Substitutions in a nanobody against a Cyanovirin-N domain-containing protein

The target is a Cyanovirin-N domain-containing protein from Marasmiineae.

Target sequence, possibly a single domain of the protein: MKSTTTLLASILAFAVGAAVGDNCNVPLIYCGHSLIAKGKYQPQIDQCLFDNNHPTLDNGQSVLFGCIGGTNGVIQFLQDCGTGRCMDNGNGKNDTCF

Starting nanobody (VHH) binder, numbered sequentially along the chain: EVQLVESGGGLVQPGGSLRLSCAASGGTSRNYVMGWFRQAPGKEREFVAAINVNSGSPAYADSVKGRFTISADNSKNTAYLQMNSLKPEDTAVYYCAKISVETGWDWGQGTLVTVSS

This is the structural model for those sequences.
């Protein structure tokens, strides 16, 4: 049968850092690069872009994401600013396209 | 300005179903996120579900996966939350939220859902 004995330690155990780094702050909007600087968000960014059928150019660094929250830092795709056009406006402020 | 109008809350027995609606008006972005959050008495507001209205990509809290379904009708600027297999612990005020780059986060006034016999 399937490897059910690894249930506790399987790939779906989220031990792969699903709860990585600092959680983003609800209700803020972040550039991808701001999230990456904040914590290990690259896997979440990649998954979010895939789920929205969006290209992964520059690893999503110039995409705006909404911090939806939760202890796992759930994010959602909002807008692609275009490479190099997403500005980190500092702590406590929404990031923006320019 | 963005306005969000929630409807569909009420009293339902355990195992029952409700459908919440959130109609958004105002704003000009065609690419935004609609979401649902809830707050039970004595607890912090928590994420329930969200959907990118352009792509249709949903996200759910683990506690509601398989029971709740979020959807959107862009022609009506409306998001829906279909809540099935309701439990007493789903009792809360449910808040609609709209997230856009133009206005940031906008919140509705909330609709009460009570699950009890």
């Amino acid at each position: 049968m399937k490897s059910t004995t690894t249930l506790l330690a399987s790939i779906l155990a989220f031990a792969v850092g699903a709860a990585v780094g600092d959680n983003c702050n609800v209700p803020l909007i972040y550039c991808g690069h701001s999230l990456i600087a904040k914590g290990k968000y690259q896997p979440q960014i990649d998954q979010c872009l895939f789920d929205n059928n969006h290209p992964t150019l520059d690893n999503g660094q110039s995409v705006l994401f909404g911090c939806i929250g939760g202890t796992n830092g759930v994010i959602q795709f909002l807008q692609d600013c275009g490479t190099g056009r997403c500005m980190d406006n500092g702590n406590g402020k929404n990031d923006t396209c320019f | 300005e963005v306005q969000l109008v929630e409807s569909g809350g009420g009293l339902v027995q355990p195992g029952g179903s409700l459908r919440l609606s959130c109609a958004a008006s105002g704003g000009t972005s065609r690419n935004y996120v609609m979401g649902w959050f809830r707050q039970a008495p004595g607890k912090e507001r928590e994420f329930v579900a969200a959907i990118n209205v352009n792509s249709g990509s949903p996200a759910y809290a683990d506690s509601v996966k398989g029971r709740f379904t979020i959807s959107a009708d862009n022609s009506k600027n409306t998001a829906y939350l279909q809540m099935n297999s309701l439990k007493p612990e789903d009792t809360a005020v449910y808040y609609c939220a709209k997230i856009s780059v133009e206005t940031g986060w906008d919140w509705g006034q909330g609709t009460l859902v009570t699950v009890s016999s």

Every structure and every effect on binding described here is computed rather than measured.

1. Here serine 100 to threonine, in the binder's CDR3 loop, keeps predicted binding steady. Ser100 only grazes target Ile29 and Leu78, and threonine, which keeps the hydroxyl and adds a methyl group, grazes Ile29 alone. Neither residue seems engaged enough for that difference to matter. The starting design remains the baseline, the best design so far and the one each variant is built on.

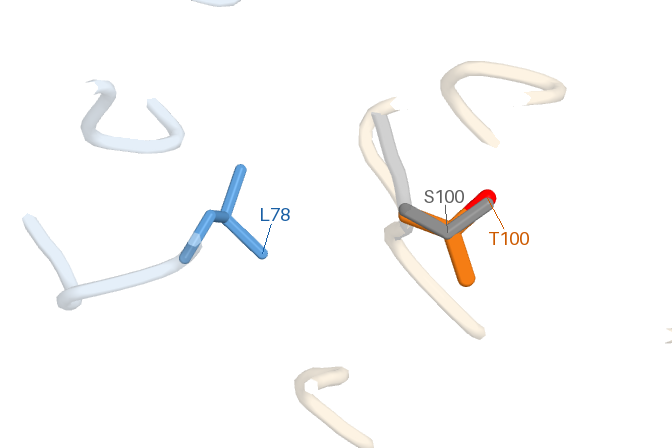
Serine 100 to threonine near target Leu78, with the old side chain in gray, the new one in orange and the target in blue. Each close-up shows one of several predicted models, with close polar atoms joined by dashes; a bond that most other predictions lack is treated as absent in the text.

2. The variant with isoleucine 99 to glycine, also in CDR3, is modelled as a severely compromised binder. Ile99 rests against target Ile29 and Leu78, two hydrophobic strand residues, whereas the glycine variant cannot be placed reliably on the target. Removing the side chain probably leaves a hydrophobic gap and may also loosen the base of the loop. Ile99 stays.

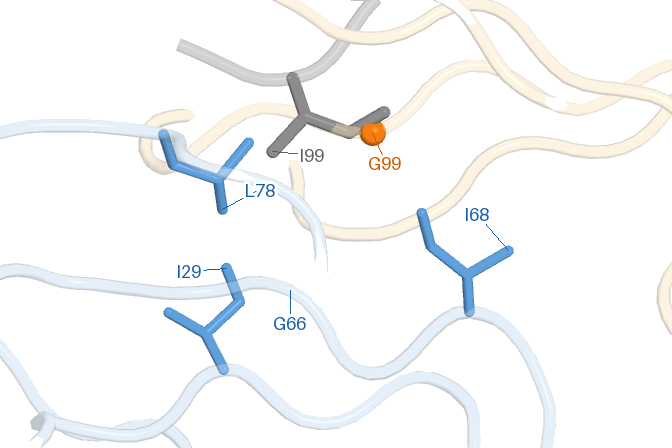
Isoleucine 99 to glycine, with target Ile29, Gly66, Ile68 and Leu78.

3. With asparagine 31 to threonine installed in CDR1, the nanobody is expected to be an equivalent binder. Asn31 brushes target Leu78, and threonine makes no lasting contact. Elsewhere, binder Trp105 loses its packing against target Cys67 at no evident cost. Position 31 appears peripheral, and the baseline is unchanged.

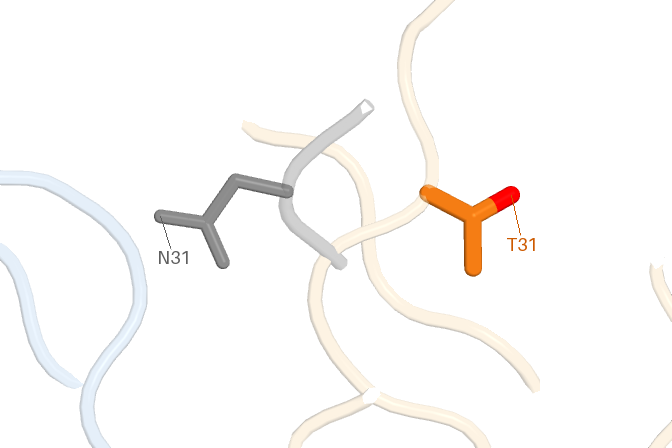
Asparagine 31 to threonine, with the old binder overlaid on the new pose and no target residue near enough to draw.

4. The complex bearing tryptophan 105 to phenylalanine in the binder's CDR3 is predicted to be tighter than the baseline. Tryptophan lies across target Val26, Pro27, Cys67 and Ile68 and hydrogen-bonds to the Pro27 backbone. Phenylalanine cannot make that bond and settles against Pro27 and Leu28, while binder Ile99 loses its packing against target Ile29. These losses do not explain an improvement, though the smaller ring may fit more comfortably beside Pro27 and Leu28. Phe105 joins the baseline.

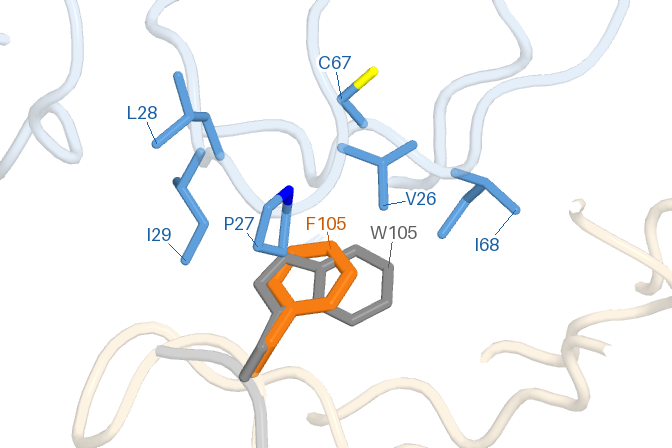
Tryptophan 105 to phenylalanine, with target Val26, Pro27, Leu28, Ile29, Cys67 and Ile68.

5. Glycine 104 to aspartate, in CDR3, is a large predicted loss for binding. Gly104 only skims target Ile29 and Asn94, yet the aspartate variant has no dependable binding pose. The loop may need a backbone shape that glycine adopts easily, or there may be no room for a charged group beside the hydrophobic Ile29. Light contact does not always mean that a position is free to vary, and Gly104 is kept.

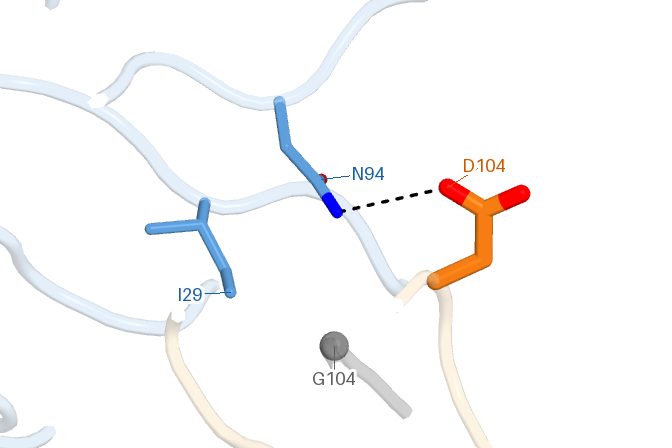
Glycine 104 to aspartate, with target Ile29 and Asn94.

6. Here asparagine 52 to isoleucine, in the binder's CDR2, sharply lowers predicted binding. Binder Asn52 hydrogen-bonds to the backbone of target Phe77, in a strand, and with isoleucine the nanobody's placement becomes uncertain. A hydrocarbon side chain cannot stand in for the amide as a partner to that backbone, which plausibly accounts for the loss. The baseline keeps its asparagine.

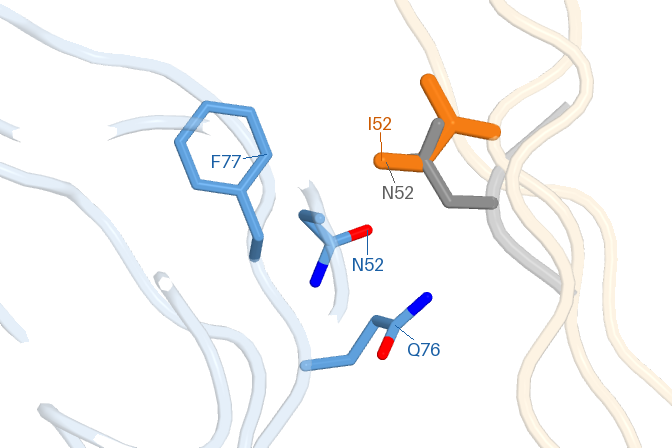
Binder asparagine 52 to isoleucine, with the target's Asn52, Gln76 and Phe77.

7. The variant with proline 58 to valine, in CDR2, is modelled as a binder equivalent to the baseline. Both residues make only glancing contact with target Gln76. The neighbouring binder Ser57 loses its backbone hydrogen bond to Gln76, which suggests that this bond is either dispensable or compensated here. Pro58 is retained.

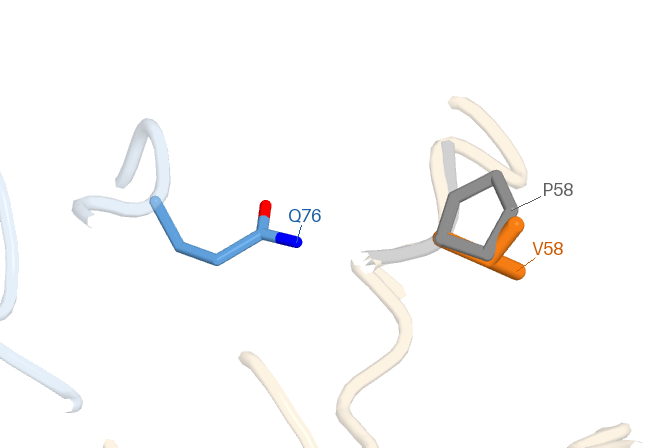
Proline 58 to valine, with target Gln76.

8. With isoleucine 99 to methionine installed in CDR3, the nanobody is expected to be an inferior binder. Both side chains lean on target Leu78, so the contacts alone do not explain the drop. Methionine is hydrophobic too, but it is longer and more flexible and may cost more to hold in place. Together with the glycine result, this suggests a preference for compact, branched bulk, and Ile99 stays.

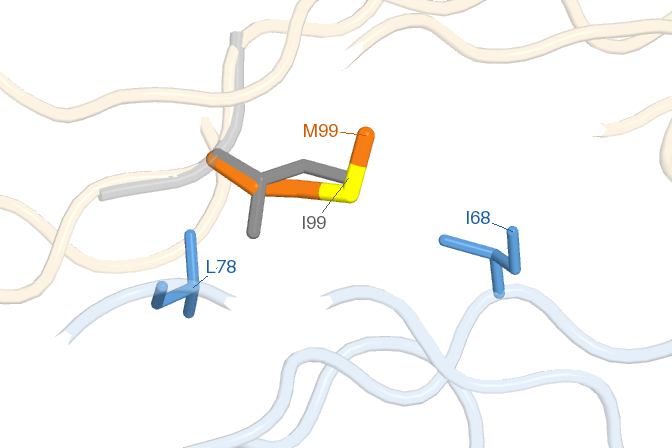
Isoleucine 99 to methionine near target Ile68 and Leu78, with the old binder overlaid on the new pose.

9. The complex bearing valine 33 to isoleucine in the binder's CDR1 is predicted to be tighter than the baseline. Both residues sit against target Gln76 and Leu78, and the extra carbon probably fills the space over this strand more completely. Nearby contacts shift as well: binder Asn52 gains packing against Gln76, binder Ile99 trades target Leu78 for Ile29, and binder Val101 leaves target Leu64. The benefit may therefore include a resettling of the interface. Ile33 is carried forward with Phe105.

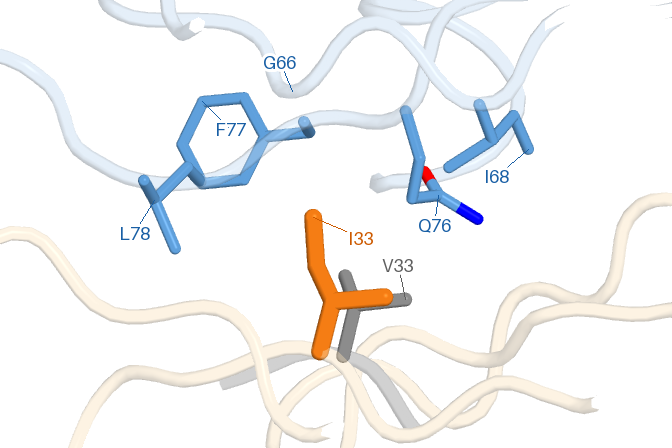
Valine 33 to isoleucine, with target Gly66, Ile68, Gln76, Phe77 and Leu78.

10. Serine 57 to tyrosine, in CDR2, is a predicted loss for binding. Ser57 lies against Asp51 in a target helix and makes a backbone hydrogen bond to target Gln76. Tyrosine keeps both interactions and adds a hydrogen bond to Asp51, while binder Val101 regains target Leu64. The added contacts do not explain the result, although fitting a large ring against a charged, water-loving residue could cost more than the new bond returns. Ser57 remains.

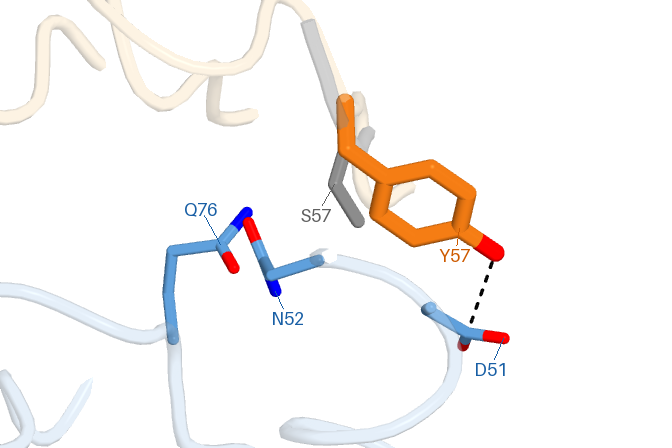
Serine 57 to tyrosine, with target Asp51, Asn52 and Gln76.

11. Here isoleucine 33 to arginine, in CDR1, greatly lowers predicted binding. Ile33 fits against target Gln76 and Leu78, while the arginine variant yields no trustworthy pose. Arginine is probably too long for this space, and its charge would be costly to bury beside a leucine. The baseline keeps Ile33.

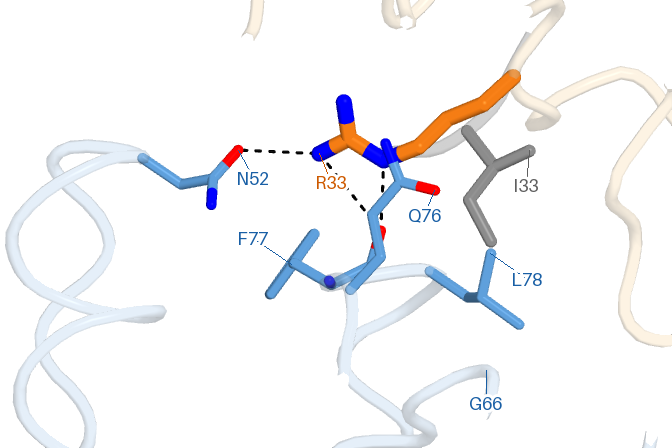
Isoleucine 33 to arginine, with target Asn52, Gly66, Gln76, Phe77 and Leu78.

12. The variant with isoleucine 33 to serine is modelled as a compromised binder. Serine still touches target Gln76 and now hydrogen-bonds to it, but no longer reaches target Leu78. Binder Asn52 loses its packing against Gln76, and binder Ser57 loses its backbone hydrogen bond to the same residue. In CDR3, Ile99 switches from target Ile29 back to Leu78, and Val101 regains target Leu64. A new polar bond apparently cannot replace hydrophobic filling at this position, so Ile33 stays.

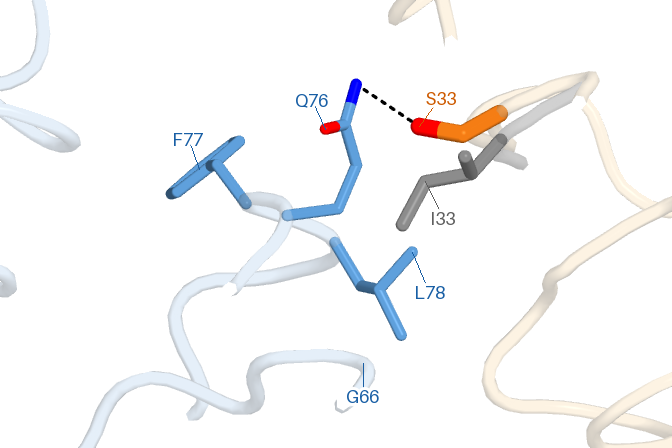
Isoleucine 33 to serine, with target Gly66, Gln76, Phe77 and Leu78.

13. With phenylalanine 105 to tryptophan installed, restoring the original CDR3 residue, the nanobody is expected to be an inferior binder. The larger ring again covers target Val26, Pro27, Cys67 and Ile68, but it gives up target Leu28 and this time makes no hydrogen bond to the Pro27 backbone. Phenylalanine is thus preferred with either valine or isoleucine at binder position 33, perhaps because fit near Leu28 matters more than broad coverage. Phe105 is kept.

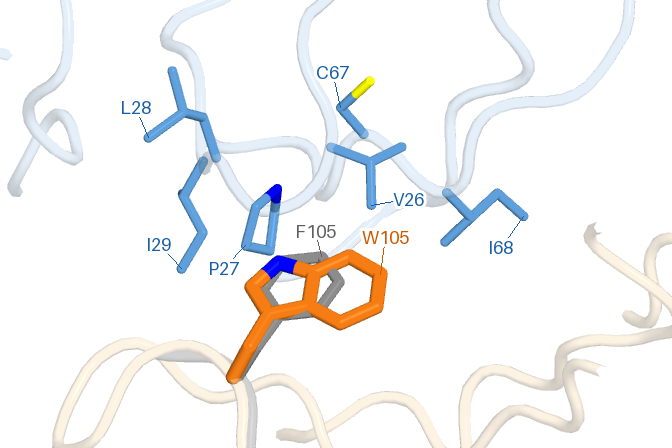
Phenylalanine 105 to tryptophan, with target Val26, Pro27, Leu28, Ile29, Cys67 and Ile68.

14. The complex bearing alanine 59 to valine in the binder's CDR2 is predicted to be tighter than the baseline. Alanine's methyl group scarcely reaches target Ile68, Val74 and Gln76, whereas valine rests directly against Val74. The two added carbons seem to turn a near miss into useful hydrophobic packing. Val59 joins Ile33 and Phe105 in the baseline.

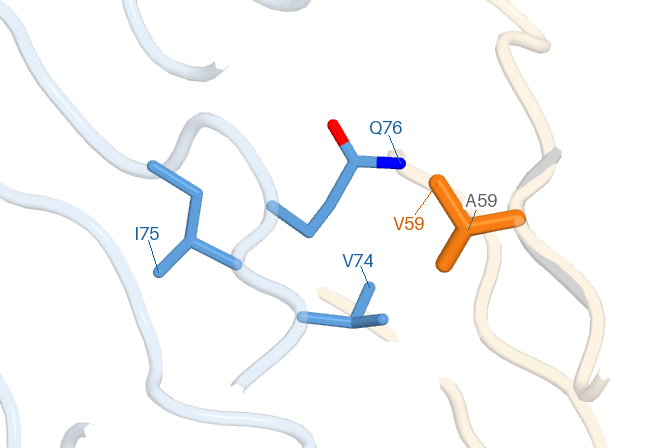
Alanine 59 to valine near target Val74, Ile75 and Gln76, with the old binder overlaid on the new pose.

15. Asparagine 52 to histidine, in the binder's CDR2, is a predicted loss for binding. Asparagine touches target Gln76 and hydrogen-bonds to the backbone of target Phe77. Histidine spreads over Gln76, Phe77 and Leu78 and bonds to the Leu78 backbone instead. The ring still offers the strand a polar partner, but its bulk or the shifted bond presumably suits the site less well than the small amide does. The substitution is not kept.

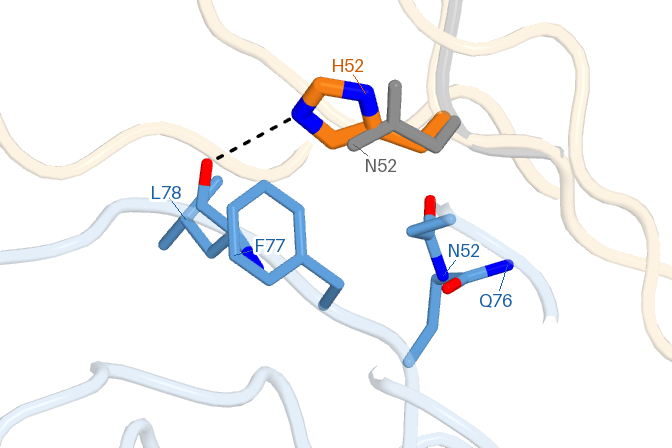
Binder asparagine 52 to histidine, with the target's Asn52, Gln76, Phe77 and Leu78.

16. Here asparagine 52 to isoleucine, now in a binder carrying Ile33 and Val59, again lowers predicted binding steeply. This time there is a pose to inspect, in which isoleucine lies against target Gln76 and Phe77 without the hydrogen bond to the Phe77 backbone. Binder Phe47 loses its packing against target Gly69, as does binder Ser55 against target Asn52, while binder Ile99 and Val101 pick up target Leu78 and Leu64, respectively. All the substitutions at this position are consistent with an important bond to the strand, since moving it hurts and removing it hurts far more. Binder Asn52 stays.

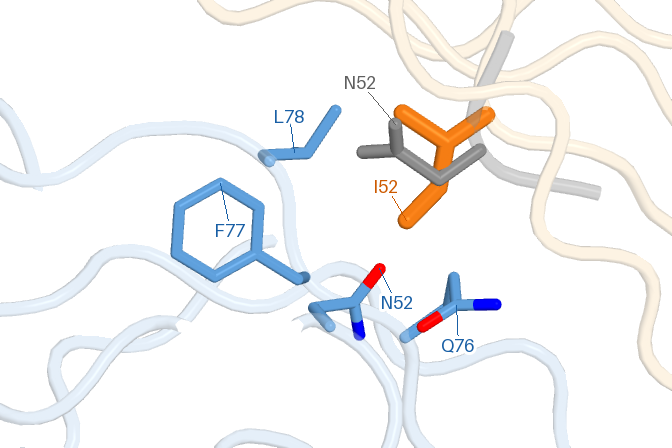
Binder asparagine 52 to isoleucine, with the target's Asn52, Gln76, Phe77 and Leu78.

17. The variant with valine 59 to isoleucine, in CDR2, is modelled as a compromised binder. Isoleucine keeps the contact with target Val74 and extends to target Gln76, so no lost contact explains the decline. The extra carbon may crowd Gln76, which binder Ile33, Asn52 and Ser57 already engage. The same enlargement that helps at position 33 appears to overshoot here, and Val59 is retained.

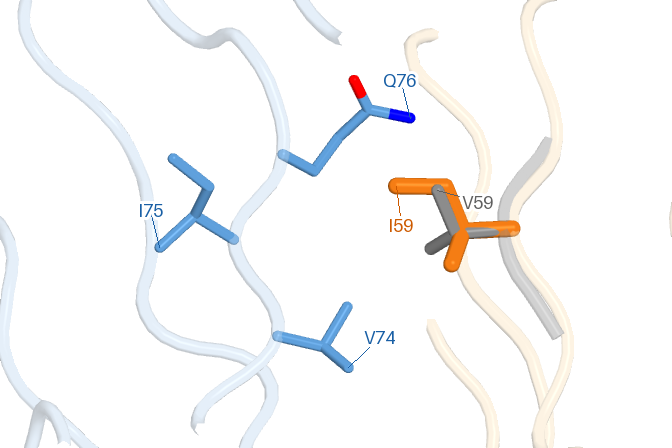
Valine 59 to isoleucine, with target Val74, Ile75 and Gln76.

The best design overall has this sequence: EVQLVESGGGLVQPGGSLRLSCAASGGTSRNYIMGWFRQAPGKEREFVAAINVNSGSPVYADSVKGRFTISADNSKNTAYLQMNSLKPEDTAVYYCAKISVETGFDWGQGTLVTVSS

It combines valine 33 to isoleucine, alanine 59 to valine and tryptophan 105 to phenylalanine. It is predicted to bind far better than the starting nanobody, and its interface is modelled with confidence.

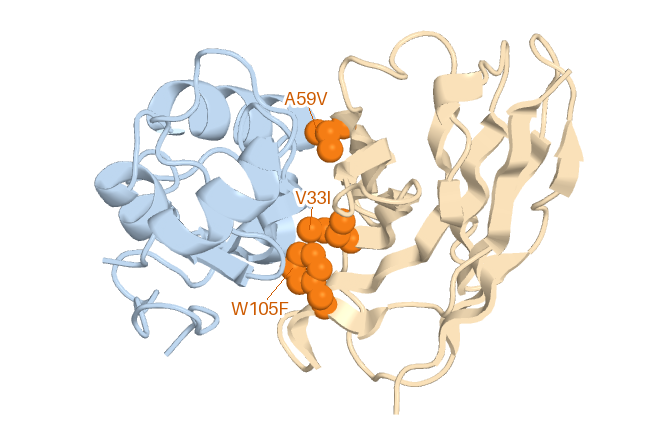
The whole final complex, with the target in pale blue, the binder in pale orange and the side chains that differ from the start as orange spheres.

The predictions favor a binder that covers the target's hydrophobic strand residues with closely sized side chains while keeping a specific hydrogen bond to its backbone. Along the target stretch from Val74 to Leu78, that means valine at binder position 59 against Val74, isoleucine at 33 against Gln76 and Leu78, and asparagine at 52 bonded to the Phe77 backbone. In CDR3, they favor isoleucine at 99 against target Ile29, glycine at 104, and phenylalanine at 105 against target Pro27 and Leu28. Beside target Asp51, the small serine at binder position 57 is preferred to tyrosine.

Other binder residues complete the modelled interface, although no variant tests their preferences. Framework Phe37 and Phe47, along with Ala50 in CDR2, gather around target Ile68, with Phe47 also covering target Gly69, Gly70 and Val74. Binder Ser55 hydrogen-bonds to target Asn52, binder Val101 meets target Leu78 and Gln79, and framework Trp107 meets target Val26. The substitutions tried at the lightly engaged binder positions 31, 58 and 100 make little predicted difference.

The predictions weigh most heavily against arginine at 33, aspartate at 104, glycine at 99 and isoleucine at 52, which suggests avoiding new charge beside hydrophobic residues, gaps in the packing and loss of the bond to the target backbone. They also disfavor serine at 33, methionine at 99, and the larger side chains tried at 52, 57, 59 and 105. Each of those larger residues touches more of the target yet lowers predicted binding, so on this surface the predictions favor a close fit over added bulk.